A phenylalanine set in a helix is the most distinctive residue of the site studied here, on a helix-turn-helix domain protein from Oscillospiraceae. The binder is a 122-residue nanobody. All structures are models, and every verdict on binding is a prediction drawn from a modeled interface, not a measurement.

Target sequence: MKEVKSNVITGKEFKEIREYKGLSLRDVAKFCDVSPQLIGQIEQGKKYFTENNYQQIIDAMNLATVAKASGELEKHKGIKLTTNK

Starting nanobody: QVQLQESGGGLVQAGGSLRLSCAVSGSSSSRVLMGWYRQAPGKQREFVASIPESGKTMYRDSVKGRFTISRDNAKNTVYLQMNSLKPEDTAVYYCNAISYENRLLLNDKMYWGQGTQVTVSS

Predicted structure:
């Protein structure tokens, strides 16, 4: 099995994709432990993705994408993060 | 490239339990965010649970405490244990995978299974 360890996008690429999807920083932050402010700083190049936050932030954007498509963001339906590790 | 197959649906009385399975194939080198969604007739598809690679499971409020999502990486299978089922849980349940090998997905990297029917009688 071939393993690619680095598929890290830049903060600029992240911003471009997020805005293309019509998602706010707050929409993404609903699905991770990272604040919208820190995500914004990463997008601006003032901070960087780290090993601790990268996967959480990527997962959060993907979850927000699906939530927007299903109408859950606009209905403000409760989604609660539960840590299991 | 990713194929998903749900199983484990059926008819159950209120208060009962079912365990749904989602077998994942075709994913070899990508990171995959897995989840369960459901759709009742005449309603929009809605989020139920997810198990991201970060390990932070998420649940819709109405199922928290009753449903548990888990993953068996050796079998490439994601499970949804559904306890204390209610008639309002009746829906087609869909497994979802989001693959992001190289970049954050645009719509064409999102994969859905065919769905499995869950019917909860009162």
């Amino acid at each position: 099995m071939k393993e690619v360890k680095s598929n890290v996008i830049t903060g600029k690429e992240f911003k471009e994709i997020r805005e293309y999807k019509g998602l706010s920083l707050r929409d993404v932050a609903k699905f991770c432990d990272v604040s919208p402010q820190l995500i914004g700083q990463i997008e601006q190049g003032k901070k960087y993705f780290t090993e601790n936050n990268y996967q959480q932030i990527i997962d959060a954007m993907n979850l927000a994408t699906v939530a927007k498509a299903s109408g859950e963001l606009e209905k403000h339906k409760g989604i609660k993060l539960t840590t299991n590790k | 490239q990713v194929q998903l197959q749900e199983s484990g649906g059926g008819l159950v009385q209120a208060g009962g339990s079912l365990r749904l399975s989602c077998a994942v194939s075709g994913s070899s080198s990508s990171r995959v965010l897995m989840g369960w969604y459901r759709q009742a007739p005449g309603k929009q598809r809605e989020f139920v649970a997810s198990i991201p690679e970060s390990g932070k499971t998420m649940y819709r409020d109405s199922v928290k405490g009753r449903f548990t999502i888990s993953r068996d990486n050796a079998k490439n299978t994601v499970y949804l244990q559904m306890n204390s089922l209610k008639p309002e849980d009746t829906a087609v349940y869909y497994c979802n995978a989001i693959s992001y090998e190289n970049r954050l997905l645009l719509n064409d990297k999102m994969y859905w299974g065919q769905g499995t029917q869950v019917t909860v009688s009162s």

Numbering runs sequentially along each chain, with no antibody scheme. Target residues are labeled as such, and all others belong to the nanobody. Each trial makes its swaps on the reference, the best design so far. The first reference is the starting nanobody, which has no reliable modeled pose.

## Trial 1

Against the target, Arg31Met + Tyr100Leu makes for a worse predicted binder. The swaps replace a charged CDR1 residue and a CDR3 aromatic with nonpolar side chains. Neither design docks convincingly, so contacts cannot explain the drop. The reference stays.

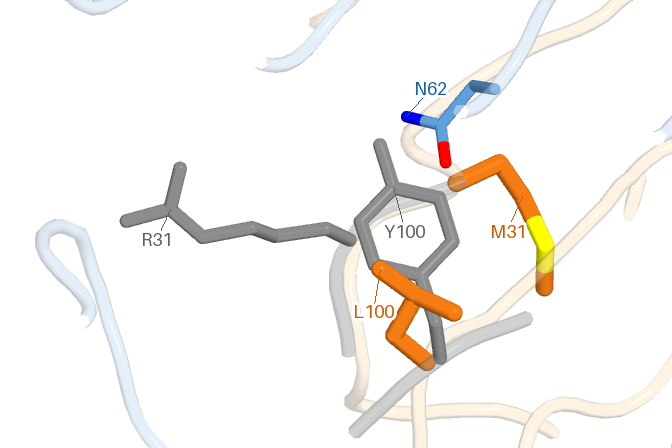
Arg31Met + Tyr100Leu near target Asn62, with the old binder laid onto the new pose; old side chains are gray, new ones orange and target residues blue. Dashes in these pictures mark polar contacts in a single prediction; the text counts only contacts that most of the models share.

## Trial 2

Variant Met58Leu + Glu101Ser is predicted to enhance affinity. A credible pose now appears, with Leu58 of CDR2 resting against target Phe31, Leu63 and Ala67. Branched, nonpolar leucine plausibly suits this hydrophobic patch. Ser101 in CDR3 makes no lasting contact, though removing a negative charge could also matter. Both swaps enter the reference.

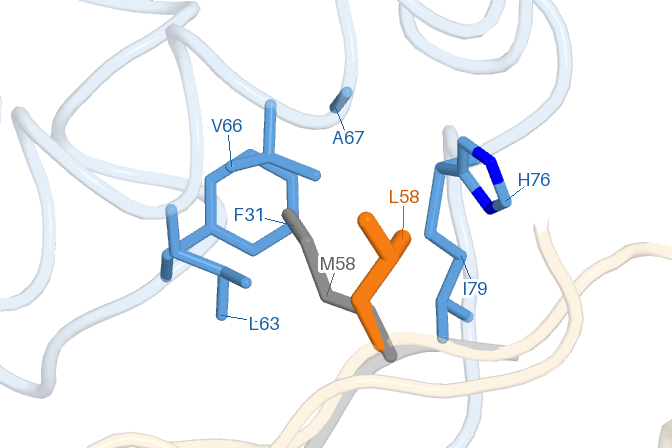
Met58Leu among target Phe31, Leu63, Val66 and Ala67, with the old binder laid onto the new pose.

## Trial 3

Pro52Ala + Lys56Gly, both in CDR2, seems to help predicted binding greatly. Ala52 sits against target Asp59 and Leu63, as proline did. Lys56 lay against target Phe31 and Leu81 and formed a salt bridge with target Asp33, whereas Gly56 only grazes target Leu63, Ile79 and Leu81.

Other contacts go too: Arg31's salt bridge to target Asp59, Leu58's packing on target Leu63, and Asn102's hydrogen bond to target Gln55. These losses do not explain the gain, but a less bulky, more flexible loop may settle more easily. Both swaps are kept.

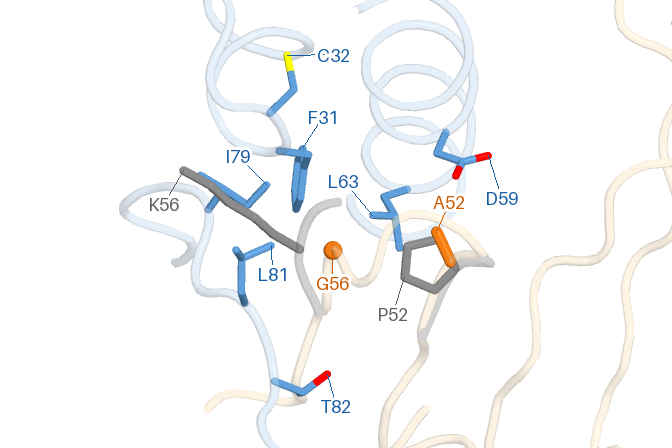
Pro52Ala + Lys56Gly beside target Phe31, Asp59, Leu63, Ile79 and Leu81.

## Trial 4

Relative to the reference, Ser54Glu + Tyr59Gly is predicted to disfavor complex formation. Ser54 in CDR2 hydrogen-bonds to target Asp59 through both backbone and side chain. Glu54 keeps the backbone bond and leans on target Gln55, but brings a negative charge near the aspartate, which may be unfavorable. Tyr100 also loses its hydrogen bond to that aspartate. Position 59 only brushes target Glu72, before and after. Neither swap is kept.

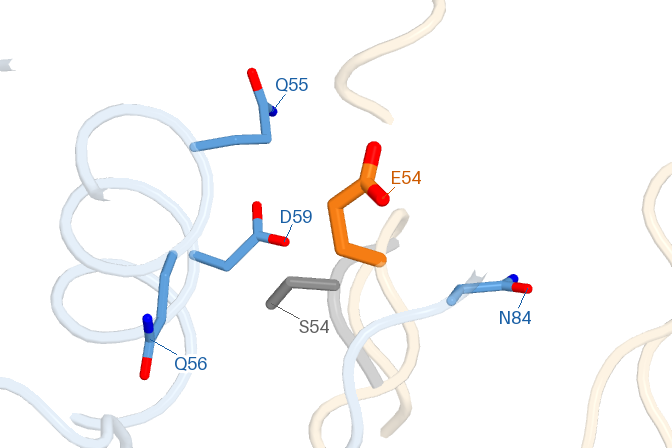
Ser54Glu beside target Gln55, Gln56 and Asp59.

## Trial 5

Against the target, Tyr100Thr + Asn102Pro + Arg103Ser makes for an essentially unchanged predicted binder. In CDR3, Thr100 keeps tyrosine's packing on target Asn62 but not its hydrogen bond to target Asp59. Pro102 cannot supply asparagine's bond to the backbone of target Asn7. Ser103 gives up arginine's salt bridge with target Glu13 and most of its contact with target Ile9. These polar links appear dispensable, perhaps because water can replace them. The reference stays.

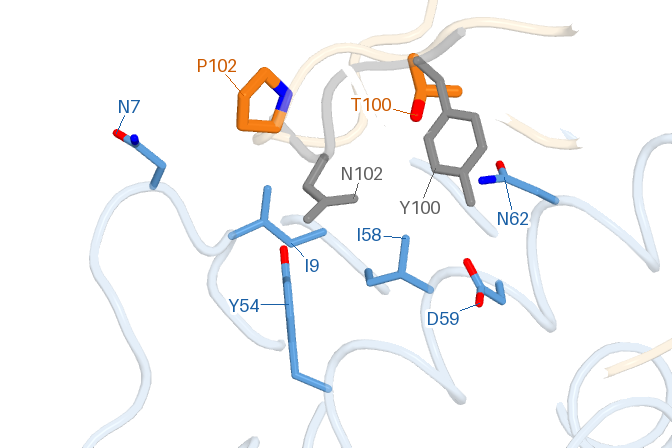
Tyr100Thr + Asn102Pro near target Asn7, Tyr54, Asp59 and Asn62.

## Trial 6

Variant Gly56Ile + Tyr100Arg is predicted to lower affinity. Ile56 presses against target Phe31 and Leu63, where glycine made only light contact. Arg100 merely skims target Ile58 and Asn62, losing tyrosine's bond to target Asp59, and Arg31 lets go of target Gln55. Since position 100 tolerated threonine, bulk at 56 is a reasonable suspect, although arginine may carry its own cost. Both swaps are dropped.

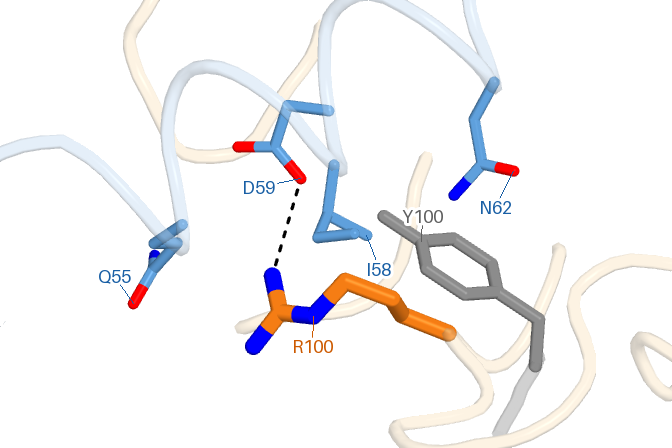
Tyr100Arg near target Gln55, Ile58, Asp59 and Asn62.

## Trial 7

Tyr100Glu + Leu105Phe seems neutral for predicted binding. Glu100 loses tyrosine's contacts with target Asp59 and Asn62, and Phe105, also in CDR3, loses leucine's faint touch on target Lys21. Neither finds a steady partner. The pose shifts and Leu106 comes to rest on target Thr65, which may offset the losses. The reference is unchanged.

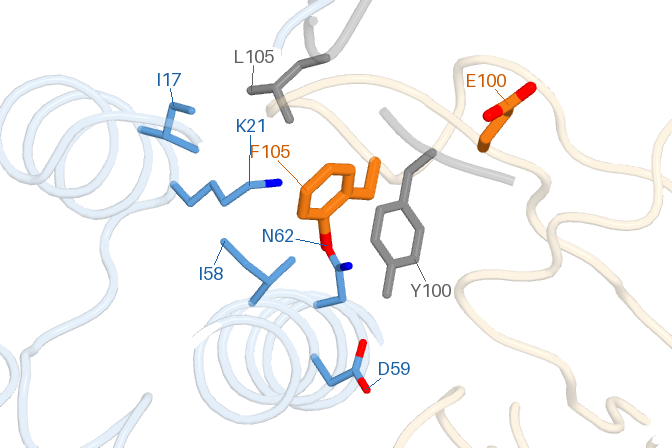
Tyr100Glu + Leu105Phe with target Ile17, Lys21, Asp59 and Asn62.

## Trial 8

Relative to the reference, Leu33Ala + Asn102Pro is predicted to strongly disfavor complex formation. Leu33 in CDR1 lies against target Asn62 and Leu63, which alanine is too short to reach. Pro102 trades asparagine's hydrogen bond to target Asn7 for packing. Leu106 gains target Ile17, but Leu58 leaves target Phe31 and framework Arg60 leaves target Glu72. Pro102 was tolerated in trial 5, so the shortened side chain at 33 is the likelier cause. Neither swap is kept.

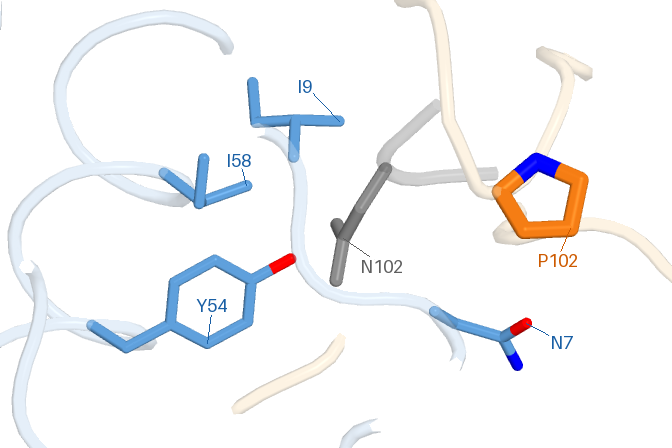
Asn102Pro near target Asn7, Ile9, Tyr54 and Ile58.

## Trial 9

Against the target, Tyr100His + Asn102Tyr makes for a predicted binder about equal to the reference. His100 loses the bond to target Asp59 and only grazes target Asn62. Tyr102 exchanges the bond to target Asn7 for slight contact with target Ser6 and Ile9. Arg31 releases target Gln55, and Arg103's salt bridge to target Glu13 breaks. Again these polar contacts seem to count for little. The reference stays.

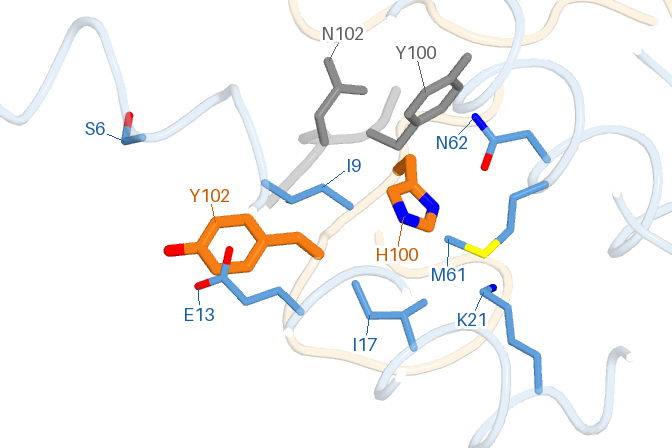
Tyr100His + Asn102Tyr near target Ser6, Ile9 and Asn62, with the old binder laid onto the new pose.

## Trial 10

Variant Ser54Asn + Leu105Tyr is expected to lower affinity. Asn54 loses serine's side-chain bond to target Asp59 but keeps the backbone one. It also hydrogen-bonds to the backbone of target Phe31 and Gln56 and packs against target Gln56 and Asp59. Tyr105 lies on target Ile17, where leucine only brushed target Lys21, and Arg31 regains its salt bridge to target Asp59. The richer contacts do not explain the decline, though crowding at 54 might. Both swaps are dropped.

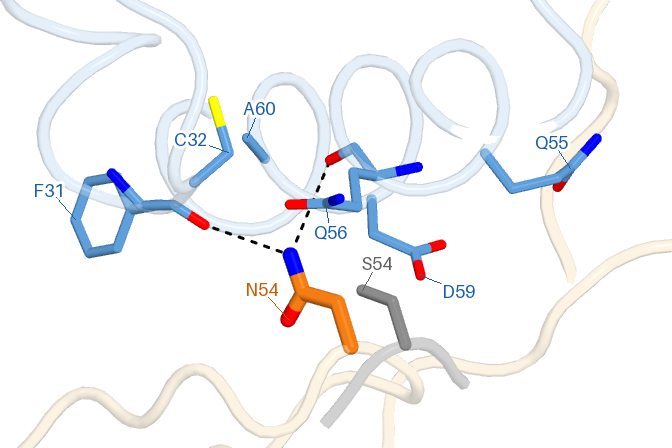
Ser54Asn among target Phe31, Gln55, Gln56 and Asp59.

## Trial 11

Ser54His + Leu58Thr seems to hurt predicted binding badly. The reference holds target Asp59 with Ser54 and covers target Phe31, Val66, Ala67 and His76 with Leu58, while the variant has no trustworthy pose. A bulky ring at 54 and a shorter, more polar residue on the hydrophobic patch could each be responsible. The reference stays.

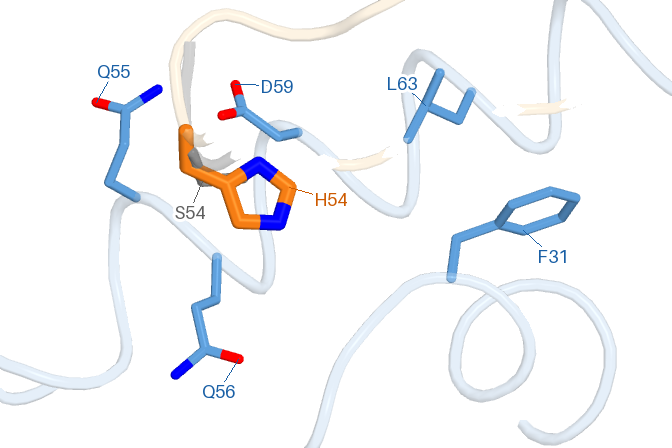
Ser54His near target Phe31, Gln55, Gln56 and Asp59.

## Trial 12

Relative to the reference, Leu33Phe + Ser50Phe + Tyr59Arg is predicted to strongly disfavor complex formation. Phe33 adds target Val66 to leucine's contacts, and Phe50 in CDR2 packs on the same valine, which serine only grazed. Arg59 lightly touches target Glu72, as tyrosine did, and target His76.

Meanwhile Arg31 loses its packing on target Gln55, Tyr100 its packing on target Asn62, and Arg103 its salt bridge to target Glu13. The new rings may prop the surfaces apart, though no swap is isolated. None is kept.

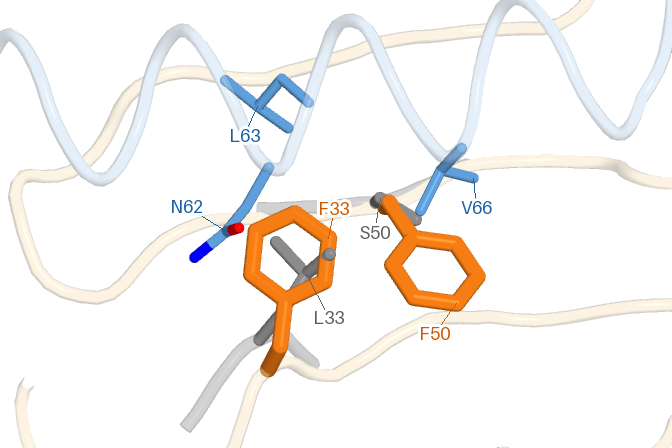
Leu33Phe + Ser50Phe against target Asn62, Leu63 and Val66.

## Trial 13

Against the target, Ser50Gly + Leu58Gly makes for a far worse predicted binder. Gly50 loses serine's light contact with target Val66. Gly58 only skims target Phe31 and Leu63, leaving bare the patch that leucine covered. The pose shifts: framework Phe47 moves from target Ser70 and Glu72 to target Ala67, and Ala52 leaves target Leu63. Lost hydrophobic burial is the probable cost. The reference stays.

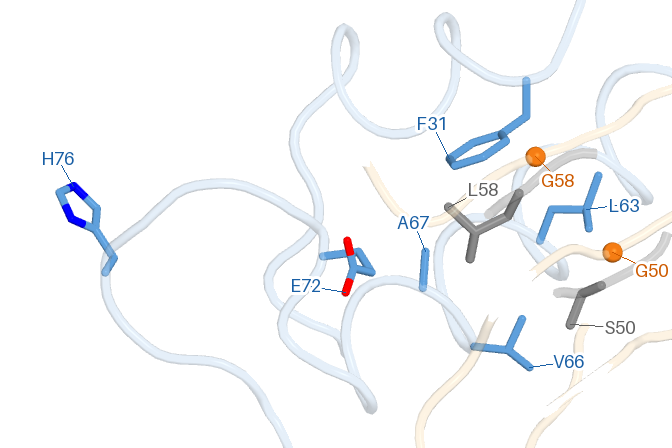
Ser50Gly + Leu58Gly facing target Phe31, Leu63, Val66 and Ala67.

## Trial 14

Variant Val32Asn + Ser54Gly + Ile98Arg is predicted to enhance affinity. Position 32 in CDR1 has no steady contact either way, and position 98 in CDR3 still just brushes target Val66. Gly54 keeps the backbone bond to target Asp59 without a side chain, and neighboring Glu53 now packs on target Gln55. Arg31 releases that glutamine, and Tyr100 loses its bond to target Asp59.

Every larger residue tried at 54 came in a losing variant, so glycine may relieve crowding, but the credit cannot be separated. All three swaps enter the reference.

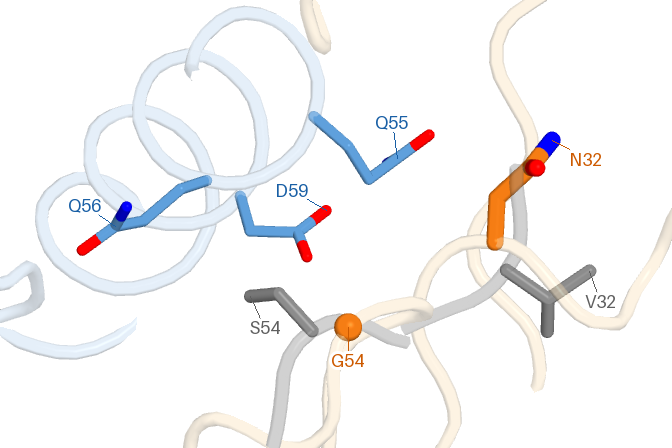
Val32Asn + Ser54Gly near target Gln55, Gln56 and Asp59.

## Trial 15

Leu58Thr + Leu105Arg + Leu106Met seems to hurt predicted binding severely. Thr58 contacts target Phe31 and Leu63 but gives up leucine's hold on target Val66 and Ala67. In this reference, Leu105 packs on target Asn62 and its backbone hydrogen-bonds to target Lys21 and Asn62. Arg105 loses all of this and lies on target Ile17. Met106 touches that isoleucine as leucine did. The result fits earlier losses on shrinking Leu58, though Arg105 may contribute. The swaps are dropped.

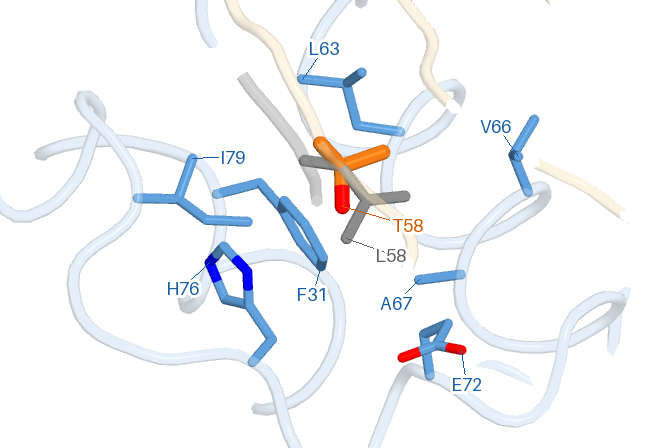
Leu58Thr facing target Phe31, Leu63, Val66 and Ala67.

## Trial 16

Relative to the reference, Leu33Ala + Glu53Gly is predicted to strongly disfavor complex formation. Leu33 here only lightly touches target Asn62, Leu63 and Val66, and alanine retains just the first. Gly53 in CDR2 reduces glutamate's packing on target Gln55 to a graze. As in trial 8, Leu58 leaves target Phe31 and Arg60 leaves target Glu72, suggesting that Leu33 supports contacts beyond its own. The reference stays.

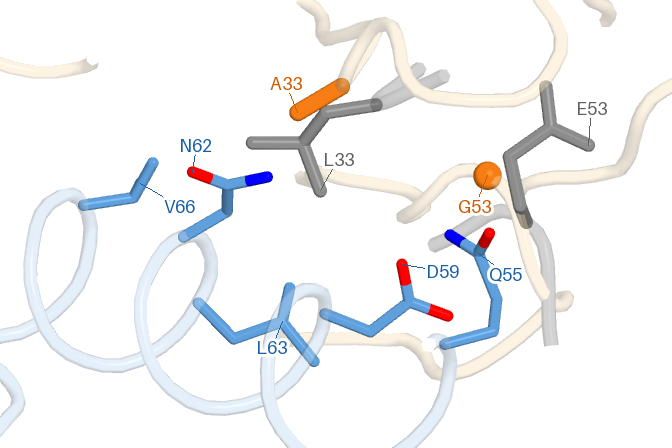
Leu33Ala + Glu53Gly near target Gln55, Asp59, Asn62, Leu63 and Val66.

## What the predictions favor

The best design comes from trial 14 and carries Val32Asn + Pro52Ala + Ser54Gly + Lys56Gly + Met58Leu + Ile98Arg + Glu101Ser. It is predicted to bind far better than the start, with moderate confidence in the modeled interface.

Final sequence: QVQLQESGGGLVQAGGSLRLSCAVSGSSSSRNLMGWYRQAPGKQREFVASIAEGGGTLYRDSVKGRFTISRDNAKNTVYLQMNSLKPEDTAVYYCNARSYSNRLLLNDKMYWGQGTQVTVSS

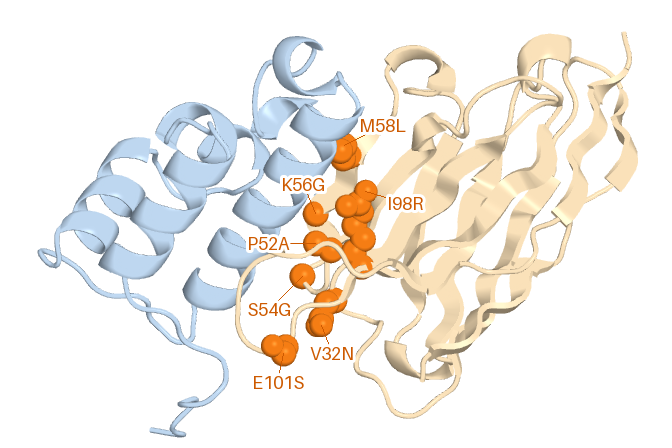
The final complex, with the target pale blue, the binder pale orange and side chains that differ from the start as orange spheres.

The predictions favor leucine at 58, covering target Phe31, Val66 and Ala67, and leucine at 33, beside target Asn62 and Leu63. They also favor a compact CDR2, with Ala52 against target Asp59 and Leu63, Gly54 bonding to target Asp59 through its backbone, and glycine at 56. Glu53 rests on target Gln55.

In CDR3, nonpolar Leu104 lies across target Ile9, Ile17, Ile58 and Met61, Leu105 holds target Lys21 and Asn62, and Leu106 meets target Ile17. From the framework, Phe47 packs on target Val66, Ser70 and Glu72, while Arg60 and Asp61 engage target Glu72. Leu104 and these framework residues are never swapped, so their importance is untested. Positions 100, 102 and 103 appear tolerant, even though Arg103 forms a salt bridge with target Glu13.

Judging from swaps made in combination, the predictions argue against shrinking Leu33 or Leu58, placing aromatic rings at 33 and 50 together, and adding bulk at 54 or 56. They favor a close hydrophobic fit and small CDR2 residues over extra hydrogen bonds and salt bridges.